Mutational analysis of a minibinder against a SlmA-like protein

The target was the Tetracyclin repressor SlmA-like C-terminal domain-containing protein from Cyanophyceae.

Target sequence: MVRLSWTGTPLEIAIPELIRAVIAAHAINPRLHQVLNEEIPRSERLQQMQQAEERIAGLLRAYLERWNSRIHPSNLEMTVFILGRTVESLCHSAVIEHPDFVIDSQFEQEVSNLLLSYLVGKPLLNADLKP

Starting binder sequence: SEEERIREVLRKAKEKYPDKRPVLVESVSVSGKLFTLVLLENPKTGDAVVLVFDSNVEIINEIRSNNPDIMKIAFFALIKRLLLLRRR

Predicted complex (target, then binder):
Amino acid sequence: MVRLSWTGTPLEIAIPELIRAVIAAHAINPRLHQVLNEEIPRSERLQQMQQAEERIAGLLRAYLERWNSRIHPSNLEMTVFILGRTVESLCHSAVIEHPDFVIDSQFEQEVSNLLLSYLVGKPLLNADLKP
Amino acid sequence: SEEERIREVLRKAKEKYPDKRPVLVESVSVSGKLFTLVLLENPKTGDAVVLVFDSNVEIINEIRSNNPDIMKIAFFALIKRLLLLRRR
Repeated sequence: MVRLSWTGTPLEIAIPELIRAVIAAHAINPRLHQVLNEEIPRSERLQQMQQAEERIAGLLRAYLERWNSRIHPSNLEMTVFILGRTVESLCHSAVIEHPDFVIDSQFEQEVSNLLLSYLVGKPLLNADLKP
Repeated sequence: SEEERIREVLRKAKEKYPDKRPVLVESVSVSGKLFTLVLLENPKTGDAVVLVFDSNVEIINEIRSNNPDIMKIAFFALIKRLLLLRRR
């Protein structure tokens, strides 16, 4: 069986689907918010966190490489970092500060538009010195 | 045992989604509670589900998509979120 690959999916479809999936991951059952507060050994937690981050970055990188001709940012490593951190930060903060946003399709749309604008929109500032 | 728990997790996952197979399984320990995540994919259609099991092997959340690579990102994003659940 050939696995379906999102790298063949255009940006305007893949980005909203990604945002929906990540929002859903953050909108998990409120019972998870009642997890008992006990410190996890820092070194074990850090390793598992780093492994998860590396796997996410690899998947994002593979996608952005496939669509490199459509996206404006030229530094792929930096783009992957910005993309992942922006989505994670917005979803994490929304769960804490505005849980109503997490279930609002408008929030999903706004985050999707933010990322699409970043990826395919013309920059308003010149990252290099003037030509 | 961890082996017995994982077998029960996979048995329940197969019961709920017999058309899918597990492609990723990871456990996360948070504040002494154990969660197990399973990514299931239909190998023919690419339909994907992430299931979250608590320490009693009960499904407490699921996430669906028809894009399995996006679901891998969601799987690892959920692991990161669970690892951040701690006393402030």

All structures and outcomes were computed rather than measured experimentally.

Step 1. The starting binder, the first template, received I73P, F76Q and L84M in helix 2. I73 had contacted target W6, L18, L59 and L60; F76, target A52, R55 and I56; and L84, target M49. Once these mutations were introduced, predicted binding became far weaker. No reliable complex emerged. Proline may have disrupted the helix, although no mutation was isolated.

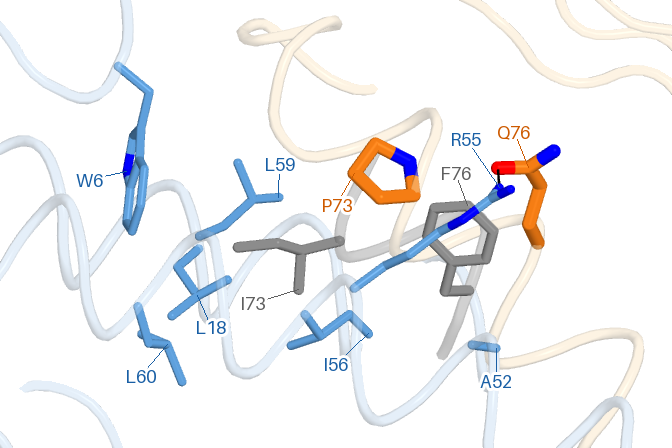
I73P and F76Q near target W6, L18, R55 and I56, with old side chains gray, new ones orange and target residues blue. The close-ups each come from a single predicted structure, whose polar contacts are dashed; the discussion ignores those that don't recur across predictions.

Step 2. F76L alone replaced the ring lying against target A52, R55 and I56. For this mutation, the computed binding verdict was strongly unfavorable. The binder could not be placed with confidence, suggesting that hydrophobicity without the ring's size and shape was insufficient.

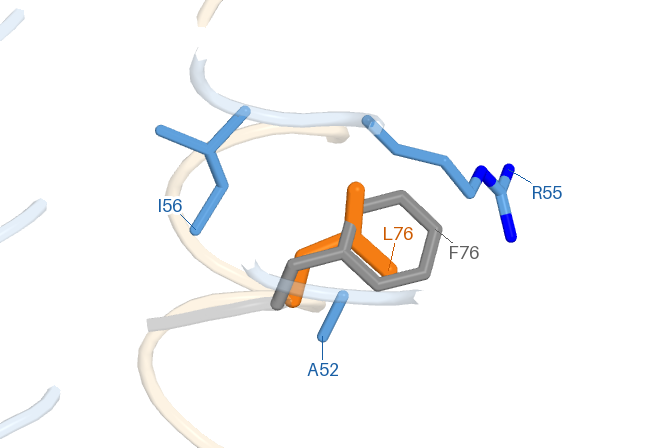
F76L beside target A52, R55 and I56.

Step 3. F76M and L84K changed the same ring and the leucine touching target M49. The pair appeared to leave predicted affinity far lower. The binding mode was again uncertain. Flexible methionine plausibly substituted poorly for a flat ring, though the lysine may also have contributed.

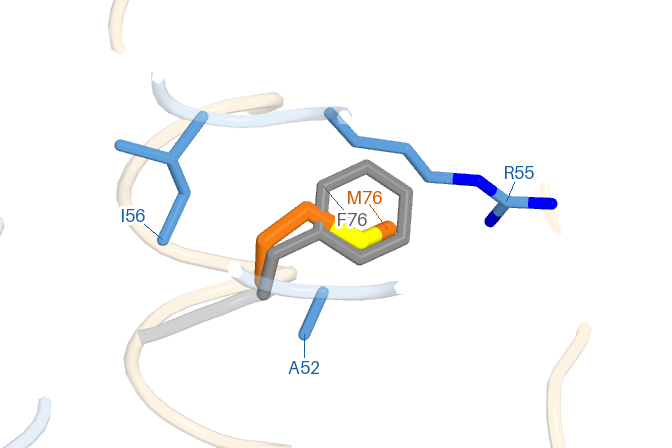
F76M beside target A52, R55 and I56.

Step 4. T45V altered a loop residue with no persistent target contact. Checked in silico, it made little difference to binding, and the template was kept. The valine only grazed target V2 and R3, probably burying too little surface to matter.

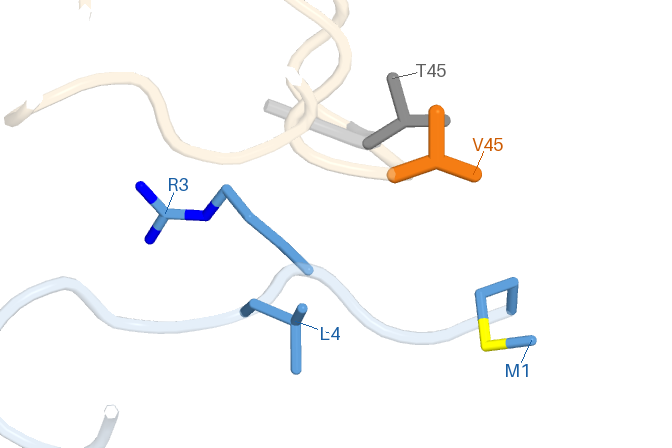
T45V near target M1, R3 and L4.

Step 5. S31A changed a loop serine resting on target L36, and F76Y added a hydroxyl to the ring facing target A52, R55 and I56. With both introduced, the design became a tighter predicted binder and the new template. Y76 kept the ring's contacts, A31 brushed target E39 and R45, and binder R81 lost its hydrogen bond to the target H26 backbone. This fitted an aromatic preference at position 76, but neither mutation could be credited alone.

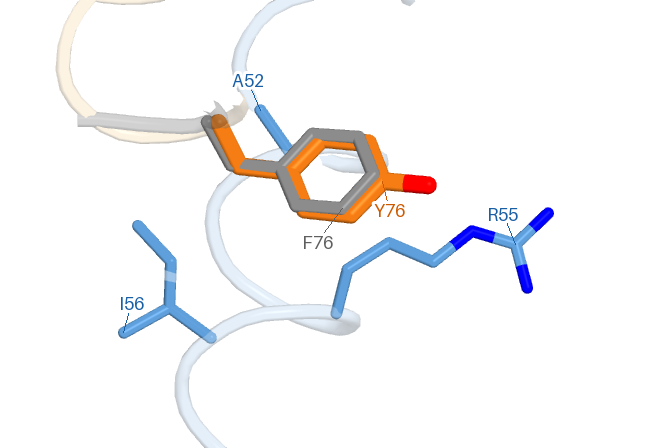
F76Y beside target A52, R55 and I56.

Step 6. L82Q replaced a helix 2 leucine touching target L36, and R87P a loop arginine without a steady partner. The predicted binding verdict on the pair was strongly unfavorable. No dependable placement was found. Lost hydrophobic contact or a backbone restricted by proline could have been responsible.

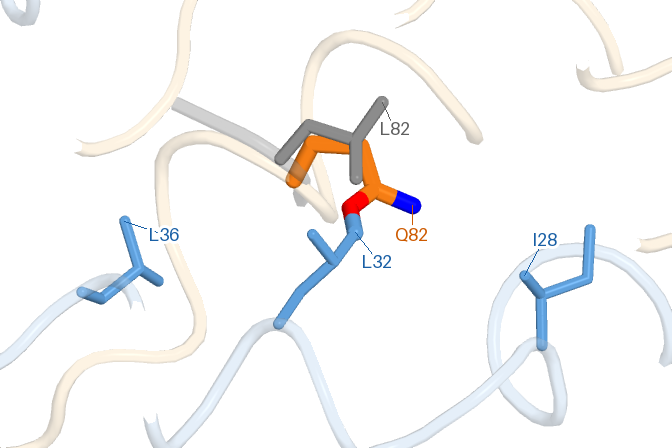
L82Q near target I28, L32 and L36.

Step 7. N67R lengthened a loop residue lying against target W6. It seemed to leave predicted affinity about where it was, and the template stood. The arginine formed a hydrogen bond to target T9 and a salt bridge with target E17, gains perhaps offset by the cost of desolvating and ordering a long, charged side chain.

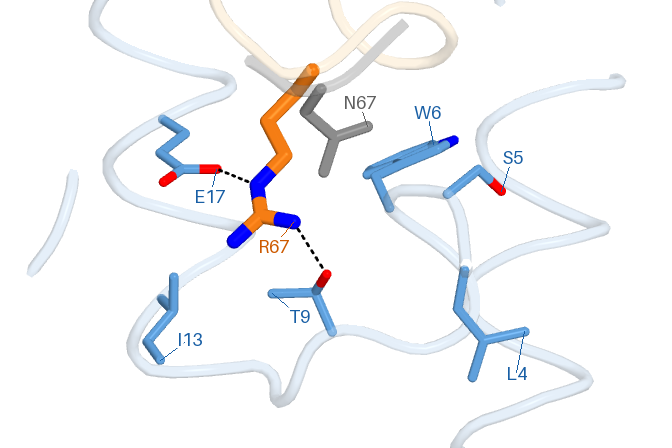
N67R near target W6, T9 and E17.

Step 8. S29P replaced a strand 1 serine that scarcely reached target R45. In silico, it looked like an improvement in binding, and it entered the template. The proline packed against R45, so its ring may have added nonpolar contact while stiffening the local backbone.

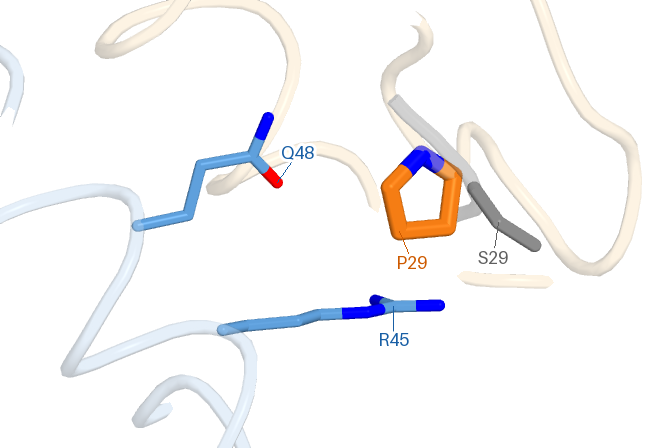
S29P beside target R45 and Q48.

Step 9. D69E and K80A in helix 2 were combined with L85Y in the following loop. D69 had touched target W6, and L85 target L32; K80 had lain along target M49 and A52, forming salt bridges with target E53 and E88. Once all three were introduced, modelled binding became far weaker. E69 and Y85 kept their partners, the latter adding target H33, but A80 made only marginal contact, and packing on target L60 and Q48 diminished. The lost salt bridges were a likely, though unisolated, cause.

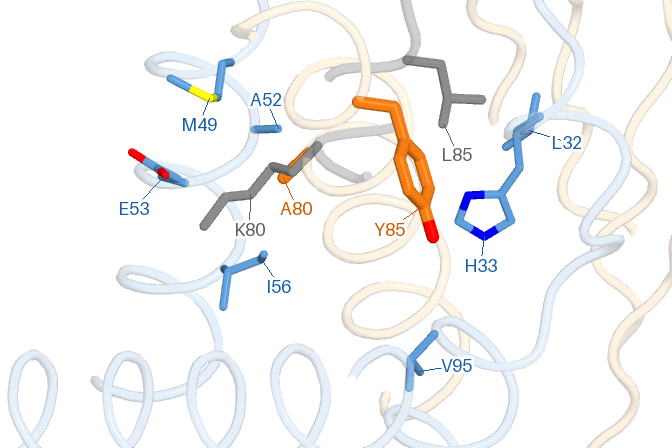
L85Y and K80A near target L32, H33, M49 and E53.

Step 10. S27I (strand 1), R64K (strand 4) and R81T (helix 2) were made together. S27 had formed a backbone hydrogen bond to target Q48, R64 had skimmed target R20, and R81 had rested on target H26. The computed binding verdict was unfavorable. The backbone bond survived, but K64 had no steady partner and T81 hardly reached target A25, H26 and N29. Shortening residue 81 may have cost useful packing.

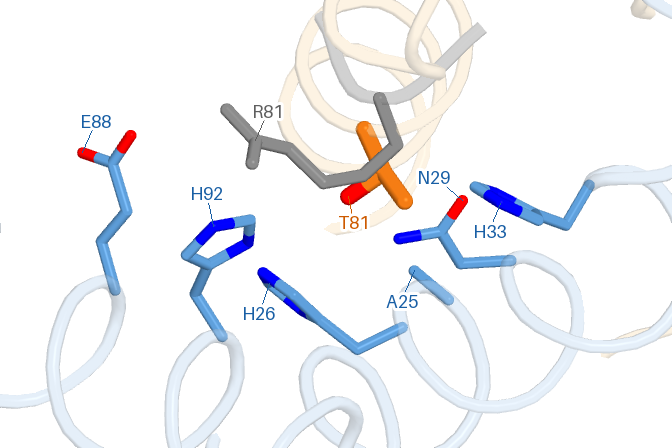
R81T near target A25, H26 and N29.

Step 11. A77M enlarged a helix 2 alanine in faint contact with target I56. It appeared to leave predicted affinity essentially unchanged and was not retained. The methionine reached target V22, I56, V87 and E88, suggesting that there was room here but little reward for filling it this way.

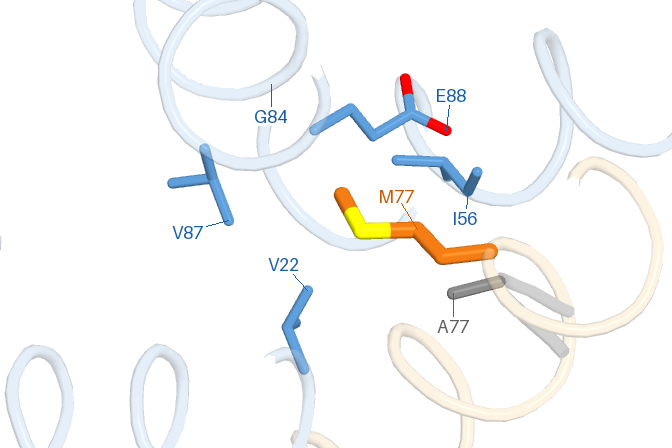
A77M among target V22, I56, V87 and E88.

Step 12. D69E and L84S changed helix 2 residues touching target W6 and M49, respectively. Checked computationally, the pair looked neutral for binding, and the template stood. E69 still lay against W6, whereas S84 nearly lost M49, implying that the leucine's contact was dispensable.

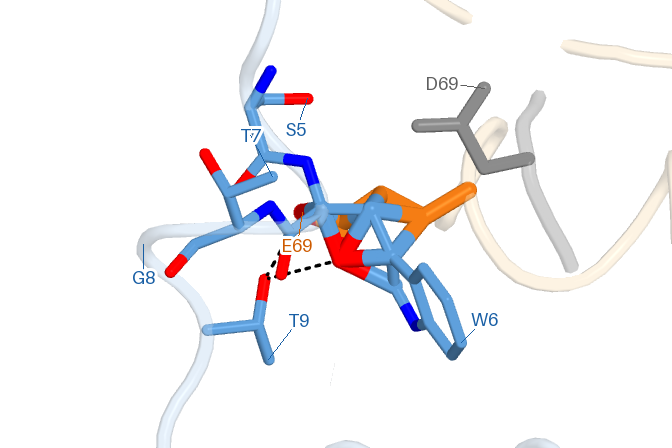
D69E near target S5, W6 and T7.

Step 13. E26Q removed the charge from a strand 1 residue hydrogen-bonded to target Q48. With this mutation, the design became a weaker predicted binder. The hydrogen bond persisted, and contacts elsewhere were both gained and lost, giving no clear explanation. Attraction to target R55, the salt-bridge partner of E26 in the starting design, may have mattered.

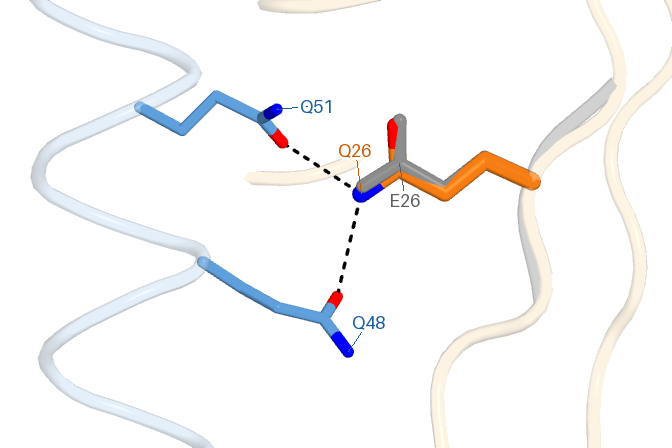
E26Q beside target Q48 and Q51.

Step 14. I73L and Y76M altered helix 2, where I73 had nestled among target W6, L18, I56, L59 and L60, and Y76 against target A52, R55 and I56. For this pair, the predicted binding verdict was strongly unfavorable. No reliable complex was obtained, as with every earlier loss of the ring at position 76, so I73L could not be judged separately.

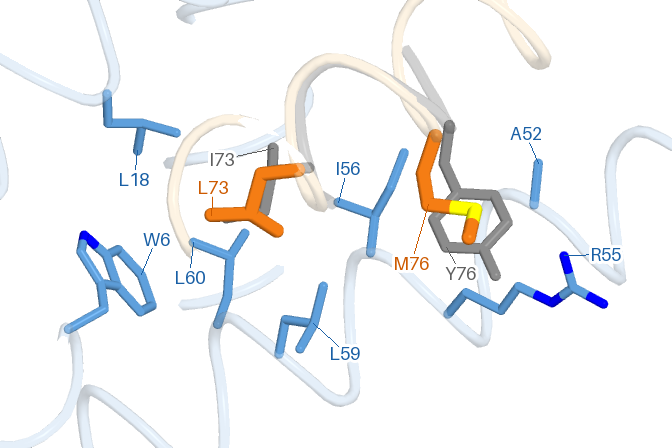
I73L and Y76M near target W6, L18, R55 and I56.

Step 15. I63M replaced a strand 4 isoleucine covering target A24 and A25. It seemed to leave computed affinity about where it was and was not kept. Methionine covered the same alanines, which apparently accepted either hydrophobic shape.

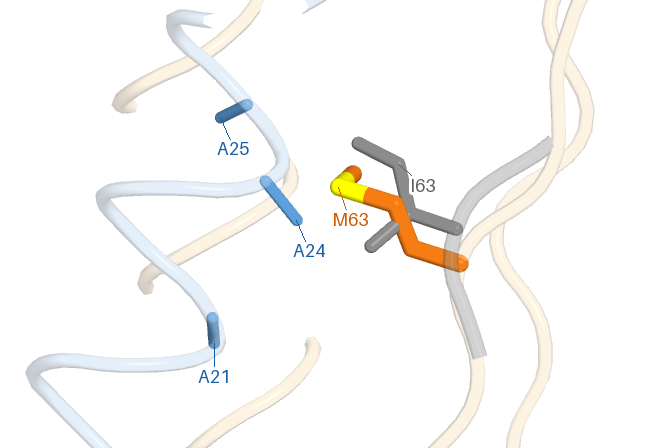
I63M beside target A21, A24 and A25.

Step 16. L83S altered a helix 2 leucine set against target R45, Q48 and M49. In silico, it looked like a large loss of binding. Serine still touched R45 and M49 but not Q48, and the salt bridge between binder E41 and target R3 disappeared. A small polar residue probably could not cover the nonpolar stretches of these long target side chains.

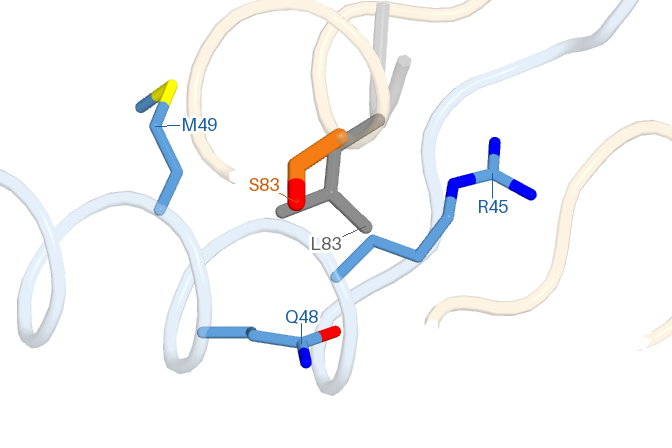
L83S beside target R45, Q48 and M49.

Step 17. I63A shortened the residue over target A24 and A25, while L83F enlarged the one against target R45, Q48 and M49. Once both were introduced, predicted binding became far weaker. Each kept its partners, but the binder shifted: its N61 gained hydrogen bonds to the target backbone, while its S27 lost the bond to target Q48. Crowding at position 83 or underpacking at 63 could have caused the movement.

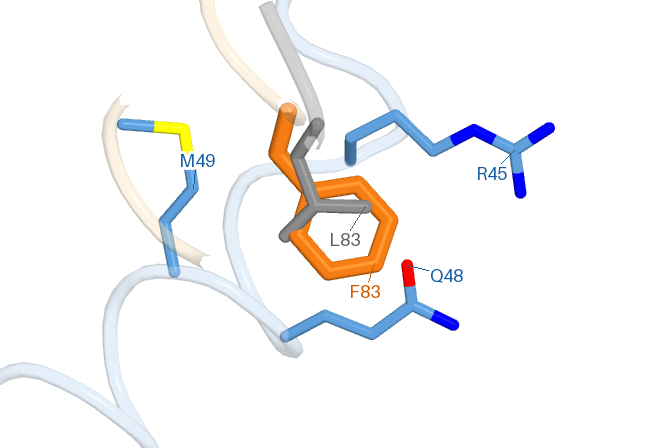
L83F beside target R45, Q48 and M49.

Step 18. N67R, D69E and A77T were combined in helix 2 and the preceding loop. N67 and D69 had contacted target W6, and A77 had just reached target I56. The computed binding verdict was favorable, and this design became the template. R67 and E69 both touched W6, R67 again bonded to target T9 and E17, and T77 met target A25, although binder P29 and A74 lost contacts. Since N67R and D69E had each appeared in neutral steps, the gain may have come from threonine or from the combination.

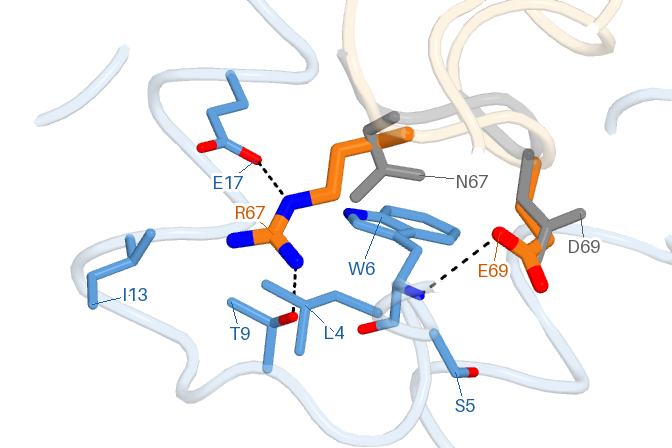
N67R and D69E near target W6, T9 and E17.

Step 19. N61K changed a strand 4 residue touching target I28, and L84S the helix 2 leucine on target M49. The pair appeared to leave predicted affinity higher, and both were kept. K61 retained I28 and hydrogen-bonded to the target A24 backbone, binder V52 and I60 gained contact with I28, and S84 only grazed M49. Given the neutral result of step 12, lysine was the likelier contributor, though it was not tested alone.

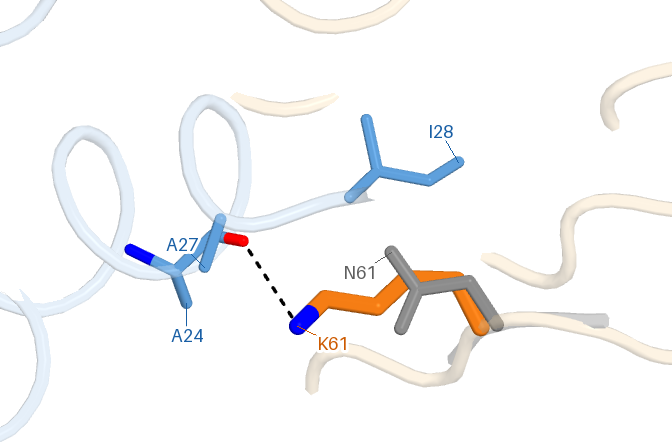
N61K beside target A24, A27 and I28.

The step 19 design was the best overall, with a confidently modelled interface and far better predicted binding than the start. It carried S29P, S31A, N61K, N67R, D69E, F76Y, A77T and L84S.

Final binder sequence: SEEERIREVLRKAKEKYPDKRPVLVESVPVAGKLFTLVLLENPKTGDAVVLVFDSNVEIIKEIRSNRPEIMKIAFYTLIKRLLSLRRR

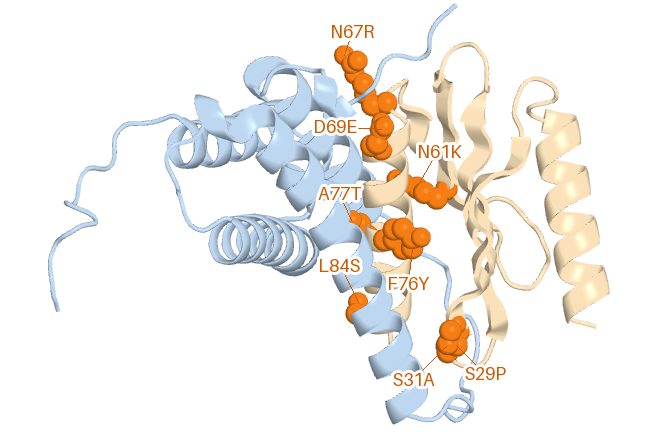
The final complex, with the target pale blue, the binder pale orange and side chains that differ from the start as orange spheres.

Overall, the predictions favored an interface carried by binder helix 2. The clearest preferences were an aromatic ring at position 76, against target A52, R55 and I56, and leucine at 83, against target R45, Q48 and M49. Less direct evidence supported isoleucines at 70 and 73 beside target W6 and L18, lysine at 80 paired with target E53 and E88, and arginine at 81 on target H26. Around this helix, the predictions favored glutamate at 26 and proline at 29, while lysine at 61, arginine at 67 and threonine at 77 were favored within combinations. Binder positions 45, 63 and 84 tolerated some change. Nonaromatic residues at 76, serine at 83 and loss of the charge at 26 were disfavored, as were combinations that put proline at 73, alanine at 80, glutamine at 82 or phenylalanine at 83. Added contacts alone did not ensure tighter predicted binding.